# Reshaping a minibinder for a Caenorhabditis MSP domain

The target is an MSP domain-containing protein from Caenorhabditis. Its binding site is a lysine-rich stretch of β-sheet, together with neighbouring loops and a short helix.

Target sequence: MGVELSLDPPVCPIQAMGGKSTHKMINHTDKIIAFKIKSSNNSNYSVNQIFGIIKVSETFTLVITRKPGKPQADKLVIQYVAIGEDVTDAKAVFATPNPTGVFDGETIIKLSAAE

The starting minibinder, 85 residues long: GTIVVYIEELELRVTLTVDDDGKVDAEVEALDGDGIVVFQLTEISPGLYLLDIDVYDENDELLATVWLYFYSDGTIEIEIRRIRQ

This is the structural model for those sequences.
Amino acid sequence: MGVELSLDPPVCPIQAMGGKSTHKMINHTDKIIAFKIKSSNNSNYSVNQIFGIIKVSETFTLVITRKPGKPQADKLVIQYVAIGEDVTDAKAVFATPNPTGVFDGETIIKLSAAE
Amino acid sequence: GTIVVYIEELELRVTLTVDDDGKVDAEVEALDGDGIVVFQLTEISPGLYLLDIDVYDENDELLATVWLYFYSDGTIEIEIRRIRQ
């Protein structure tokens, strides 16, 4: 759902010439979440953390960095799941498919460095 | 070395590159289509890599997820889940 995990600002304005964009990832749920980030263009885009844990009403500072390159439309997907209080390793959470085959949600960020 | 894996059900080509230090890198290409794939390669335990791939249609709706496990002995295991019919 669009209100469960949000980014502020929600738009990544980095152009093809490269740069950095900083976003607060905000957990709007009443649960602790673990997240994993995936990209359509891992060669040109990187993030400060691929995995993380965000407690109730907390934020995480996401930094997206783009190397200079050809204009190209891409996307970044933040996959997230609810976890218990005793979970401390987000990478372990995402190491196997969920037995139900469903993650709790995703947030998609367009990477529109077309120019 | 380079290893190329085709996931024919989804028309994907996966290229795994292992450098001289044993570091693994991955690239995923959608063949014959405009679909956008997102992926992330992670070493989930020593010598075991997981390549997590999501396939989206042109409306940003998830079509399928692929989990590819790459082991230090060169074994590859693949699980595919289709999300939409």

Every structure and effect on binding here is a computed estimate, and none has been measured. Each candidate mutates the incumbent, the best binder so far, which at first is the starting design.

## Candidate 1: V37N, F39S, Q40V, E43D

All four sit on binder strand 4. V37 grazes the target, F39 pairs backbones with target S39, Q40 lies against target K36, K38 and I50, and E43's backbone hydrogen-bonds to target K91.

This binder is predicted to fall far short of the incumbent. No reliable pose emerges, which suggests the strand matters without identifying a culprit.

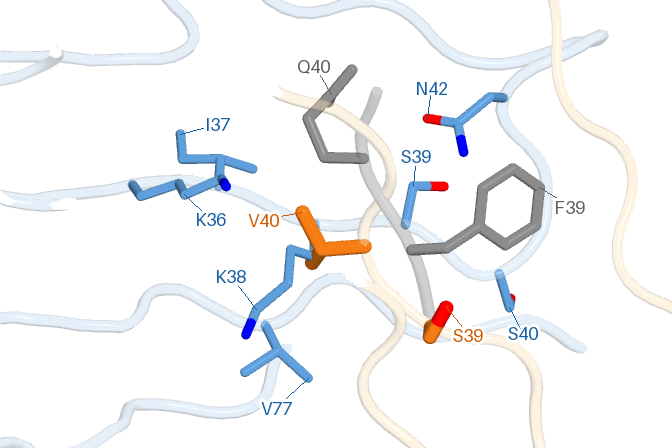
Q40V and F39S overlaid on the incumbent's pose near target K38, S39 and N42, with old side chains gray, new ones orange and target residues blue. Here and below, any dashes link polar atoms that lie close in one sampled model; some don't hold up in repeat predictions, and the text doesn't count them.

## Candidate 2: V38L, L50S

Binder V38 nestles among target K38, S39, S40, K75 and V77, while L50 on strand 5 rests on target A95.

For modelled binding, the pair is strongly detrimental. Leucine keeps valine's neighbours and adds target L76, but serine loses A95, and binder Q40 drops its hydrogen bond to the backbone of target I37. Crowding at 38 or lost hydrophobic contact at 50 could be responsible.

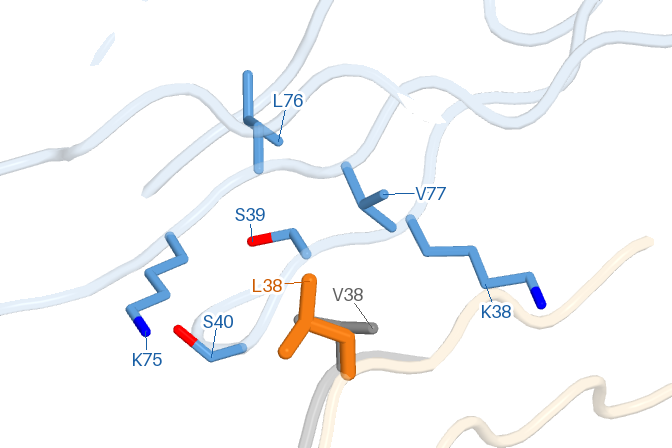
V38L among target K38, S40, K75, L76 and V77.

## Candidate 3: D52W, D54Q

On binder strand 5, D52 forms salt bridges with target K36 and K38, and D54 with K38.

The variant loses much of its predicted affinity and has no dependable pose. Removing both negative charges and adding a bulky ring probably suits these lysines poorly.

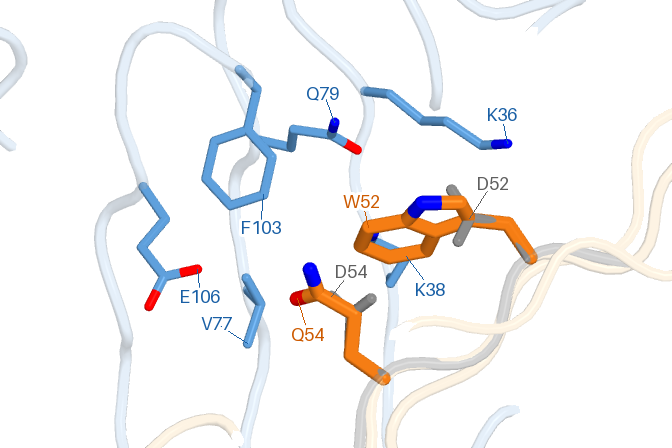
D52W and D54Q overlaid on the incumbent's pose near target K36, K38 and E106.

## Candidate 4: E43W, Y56H, E79L, R81Q

Binder E43 holds target K91 through its backbone, and Y56 touches target V77, I108 and E106. On strand 7, E79 meets target P97 and R81 brushes P97 and N98.

This binder is expected to match the incumbent, which stays. The K91 bond and P97 contact survive. Histidine keeps only the hydrogen bond to E106, while glutamine gains one to N98's backbone, so small gains and losses may cancel.

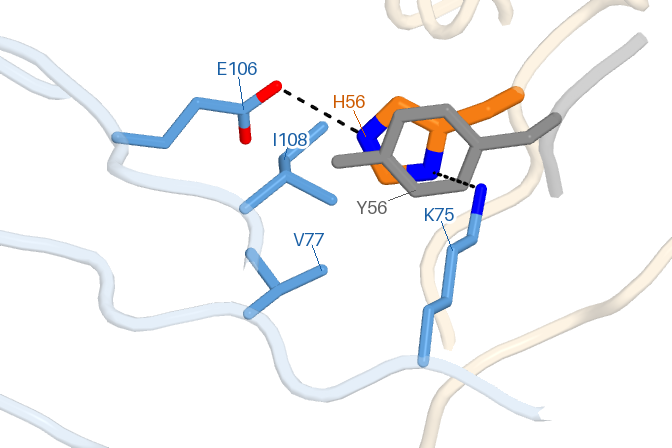
Y56H beside target V77, E106 and I108.

## Candidate 5: F39W, L62K

Binder F39 pairs backbones with target S39 and leans on target N42. L62, in a loop, has no lasting target contact.

The predicted effect on binding is beneficial, and both mutations carry forward. Tryptophan preserves the backbone bonds and also covers target S40, while lysine forms a salt bridge with target E106. Either the broader ring or the new charge pair could explain the gain.

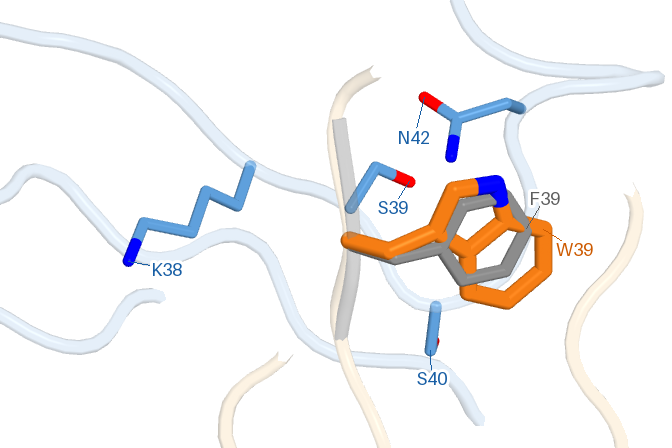
F39W beside target S39, S40 and N42.

## Candidate 6: V38T, L50G, D52E, E79F

Binder V38 sits between target S40, K75 and V77, L50 touches target A95, D52 bridges target K36 and K38, and E79 meets target P97.

Computed affinity drops sharply. Threonine, glutamate and phenylalanine keep their predecessors' contacts, but glycine loses A95. Glycine is a plausible suspect, since it also tends to destabilize strands, though it is not tested alone.

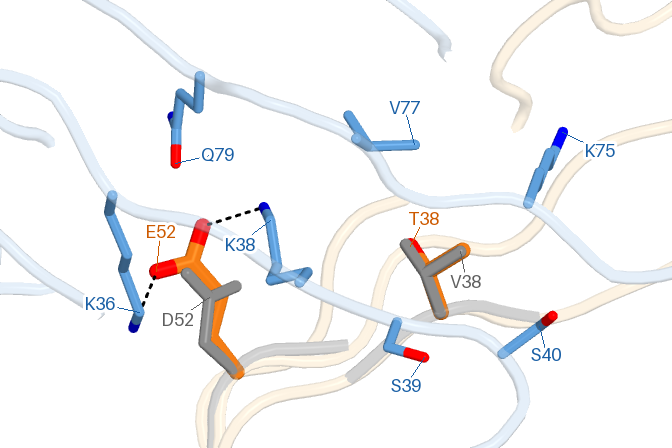
V38T and D52E near target K36, K38, K75 and V77.

## Candidate 7: Y56F, Y69W

Binder Y56 lies against target V77 and I108. Y69, on strand 6, touches target P97 and hydrogen-bonds to the backbone of target A95.

This binder is modelled as level with the incumbent and is not kept. Both new rings retain the packing, while the bond to A95 disappears. Neither hydroxyl seems essential.

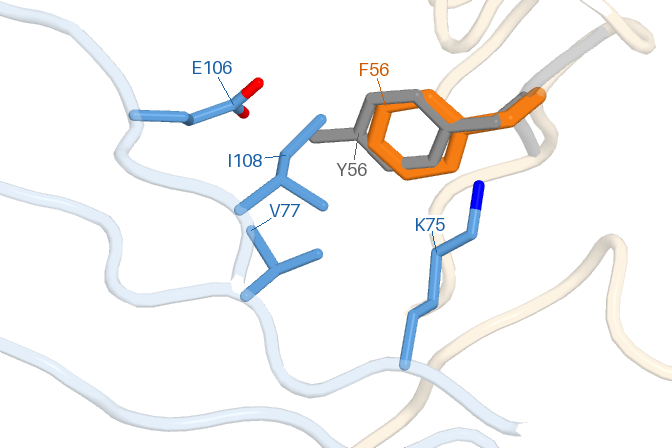
Y56F beside target V77 and I108.

## Candidate 8: W39Y, K62L

Binder W39 covers target S40 and N42, and K62 pairs with target E106.

In predicted binding, the change is detrimental. Tyrosine keeps the backbone bonds but not the S40 contact, and leucine lets go of E106. This mirrors candidate 5, again without separating the two positions.

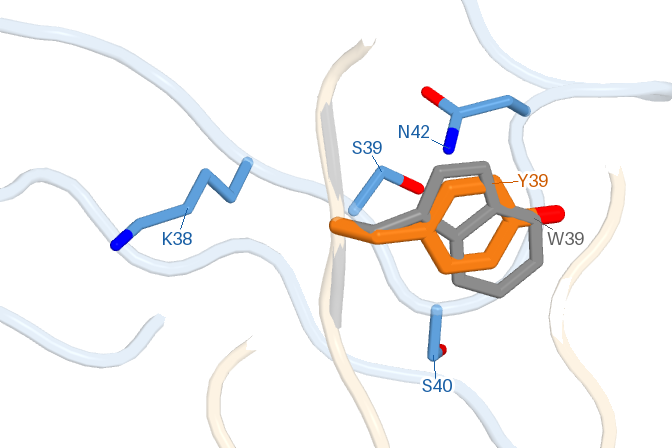
W39Y beside target S39, S40 and N42.

## Candidate 9: Q40V, T42V, L50F, Y69H

Binder Q40 contacts target K36, I37, K38 and I50, and T42 touches target F51 and K91. L50 and Y69 both reach target A95.

The variant suffers a large loss of predicted affinity. Its pose shifts, with binder V42 taking up backbone pairing to target S39. V40 only skims the target and H69 loses contact, though F50 still reaches A95. Two new strand-friendly valines may encourage the strand to slip out of register.

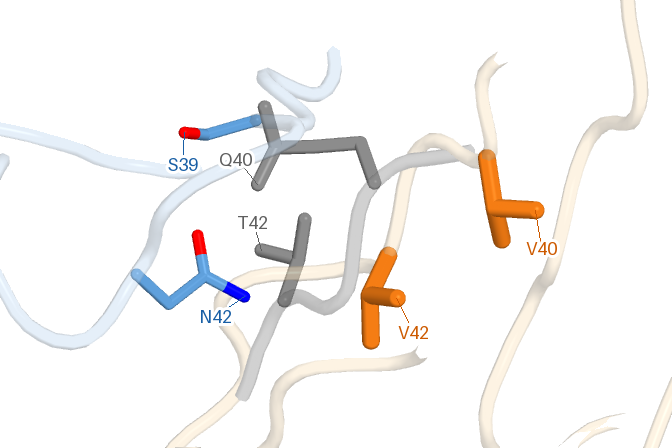
Q40V and T42V near target S39 and N42, with the incumbent overlaid on the variant's pose.

## Candidate 10: D25S, I36S, T42D, E79I

Binder D25 and I36 make no steady target contact in the incumbent. T42 touches target F51 and K91, and E79 meets target P97.

This binder is predicted to outbind the incumbent, so all four mutations carry forward. S36 hydrogen-bonds to target K75, and D42 forms a salt bridge with target K36 while keeping F51. I79 stays on P97, and S25 remains out of contact. Polar partners for the lysines are a likely source of the gain, though no mutation is isolated.

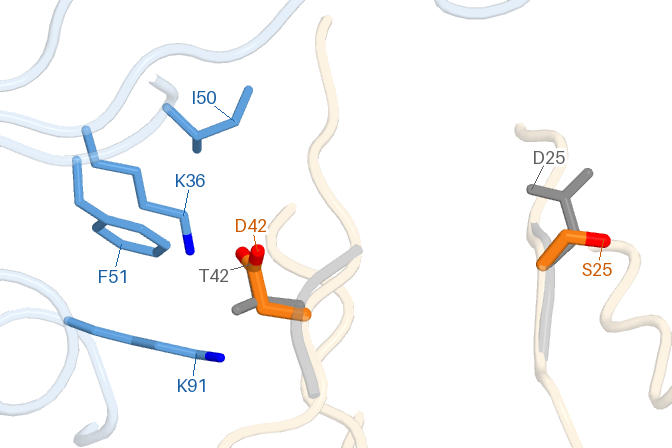
T42D and D25S, shown with target K36, F51 and K91.

## Candidate 11: V37Y, D60Q, K62N, W67N

Binder V37 grazes the target. The loop residues D60 and K62 form salt bridges with target K75 and E106 respectively, and W67 rests on target P97 and N98.

For computed binding, this set is detrimental. Y37 still barely makes contact, Q60 keeps only a hydrogen bond to K75, and N62 loses E106. N67 bonds to P97's backbone but leaves N98. The missing charge pairs and ring probably outweigh that new bond.

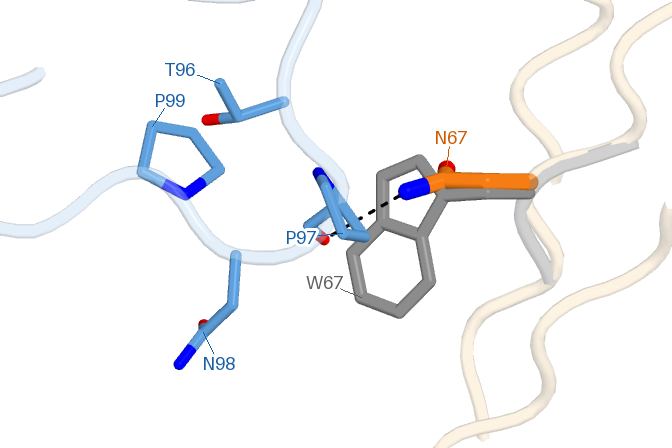
W67N beside target P97 and N98.

## Candidate 12: I44L, S72K

Binder I44, on strand 4, rests on target A95. S72 lies in a loop with no stable target contact.

Predicted affinity falls steeply, and the pose moves. Neither new residue holds the target, binder L50 also leaves A95, and binder D42 loses its bridge to target K36. Isoleucine's branched shape may seat this end of the strand, although the added lysine could contribute to the loss.

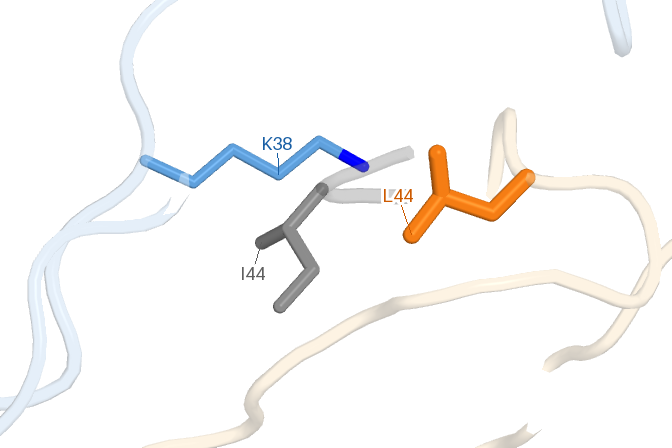
I44L with target K38, the incumbent overlaid on the variant's pose.

## Candidate 13: D54S, I76V

Binder D54 forms a salt bridge with target K38 but also lies near the like-charged target E106. I76, on strand 7, does not engage the target.

This binder is expected to tie with the incumbent, which remains. Serine hydrogen-bonds to K38, and V76 makes no contact. Relief from repulsion may offset the lost salt bridge.

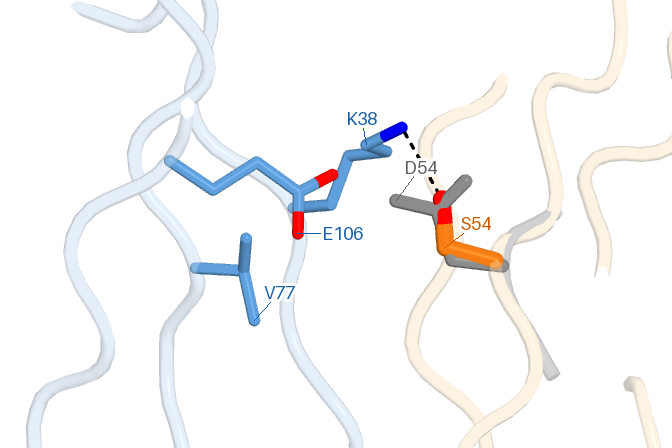
D54S near target K38 and E106.

## Candidate 14: S36I, W39F, D42T, K62L

These restore four starting residues. Binder S36 bonds to target K75, W39 covers target S40, and D42 and K62 pair with target K36 and E106 respectively.

The modelled effect on binding is detrimental. I36 merely leans on K75, F39 leaves S40, and both salt bridges vanish. Regained contacts, including binder T42 on target K91, apparently do not compensate.

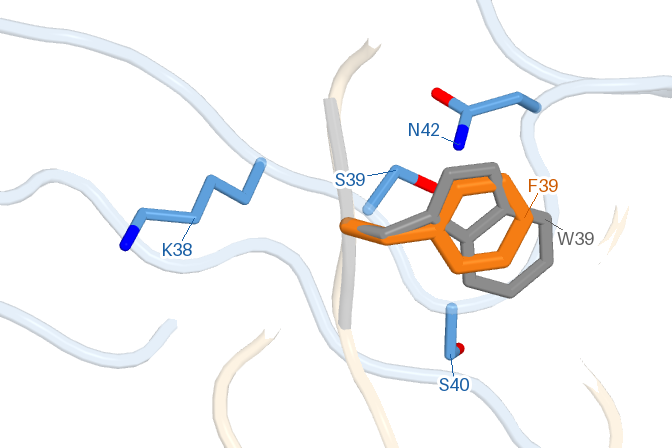
W39F beside target S39, S40 and N42.

## Candidate 15: Q40D, L50V, D54G, R81K

Binder Q40 lies against target K36, K38 and I50, and L50 touches target A95. D54 bridges to target K38, and R81 bonds to target N98.

The variant roughly keeps its predicted affinity, so the incumbent stands. Binder D40 takes over the K36 salt bridge as D42 turns to target K91, and K81 retains N98. V50 and G54 lose contact. The new charge pairing may compensate, but losing A95 cannot by itself explain the earlier setbacks at position 50.

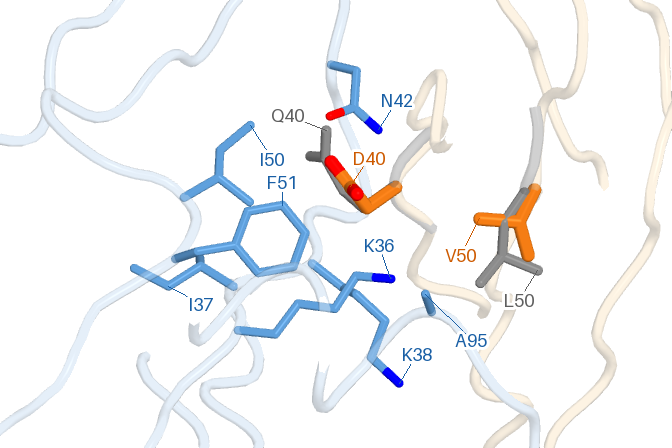
Q40D and L50V near target K36, I50 and A95.

## Candidate 16: Q40S, E43R, D52I, D54R

Binder Q40, D52 and D54 gather around target K36 and K38, while E43's backbone holds target K91.

This binder is predicted to underperform the incumbent by a wide margin, with no trustworthy pose. Removing acids and adding arginines probably creates repulsion against the lysine-rich surface.

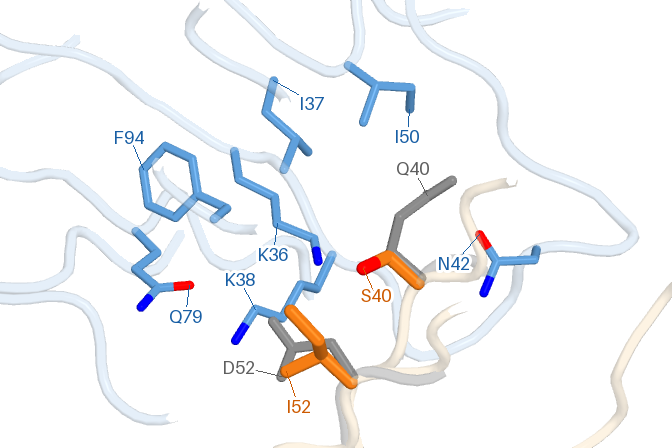
Q40S and D52I overlaid on the incumbent's pose near target K36, K38 and I50.

## Candidate 17: W39Y, Q40L, K62L, W67E

Binder W39 covers target S40 and N42, Q40 meets target K36 and K38, K62 pairs with target E106, and W67 rests on target P97 and N98.

For predicted binding, the combination is severely detrimental, and no convincing pose remains. W39Y and K62L cost less in candidate 8, on an earlier incumbent, so Q40L or W67E probably adds to the damage.

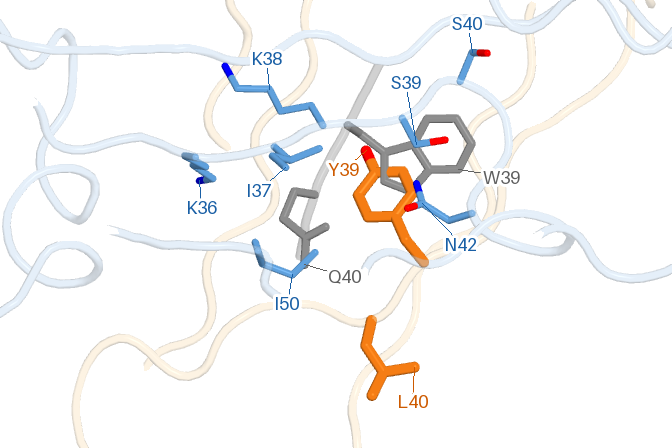
Q40L and W39Y overlaid on the incumbent's pose near target K36, K38, S40 and N42.

## Candidate 18: S36Q, Y56W, D60W, W67T

Binder S36, Y56 and D60 all contact target K75, and Y56 also reaches target V77 and E106. W67 rests on target P97 and N98.

The variant loses a great deal of computed affinity. Q36 disengages, W56 drops the E106 bond, and T67 leaves N98. W60 spreads over target A73, D74 and K75 but gives up the salt bridge. Extra bulk seems a poor substitute for polar partners around K75.

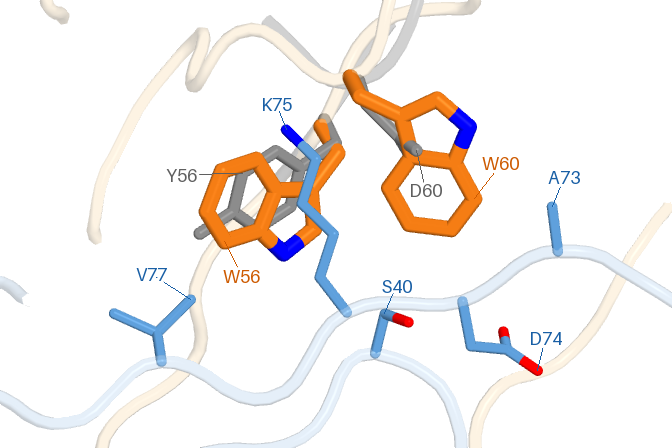
Y56W and D60W near target D74, K75 and V77, with the incumbent overlaid on the variant's pose.

## What this target wants

The best design is candidate 10, carrying D25S, I36S, F39W, T42D, L62K and E79I. It is predicted to bind far better than the start, with a confidently modelled interface.

Final sequence: GTIVVYIEELELRVTLTVDDDGKVSAEVEALDGDGSVVWQLDEISPGLYLLDIDVYDENDEKLATVWLYFYSDGTIEIIIRRIRQ

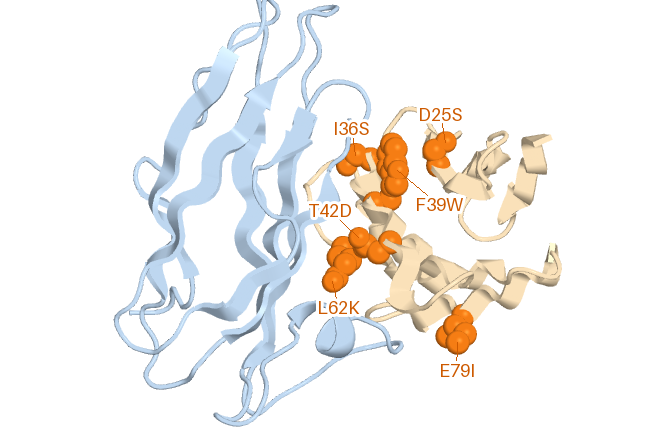
The final complex, with the target pale blue, the binder pale orange and side chains that differ from the start as orange spheres.

The predictions favor a binder strand that pairs with the backbone of target S39, with valine at binder position 38, tryptophan at 39 and isoleucine at 44. They also favor polar partners for the target's charges: binder aspartates at 42 and 52 for target K36 and K38, serine at 36 and aspartate at 60 for target K75, and lysine at 62 for target E106. Binder position 40 accepts glutamine or aspartate, while 54 can do without its charge.

Toward target A95 and P97, the favored binder offers a nonpolar face: leucine or valine at 50, aromatic rings at 67 and 69, and isoleucine at 79. The predictions argue against positive charge facing the lysines, hydrophobic replacements at binder positions 40 and 52, and smaller side chains at 67. Since every candidate changes several residues, these preferences are firmer in combination than individually.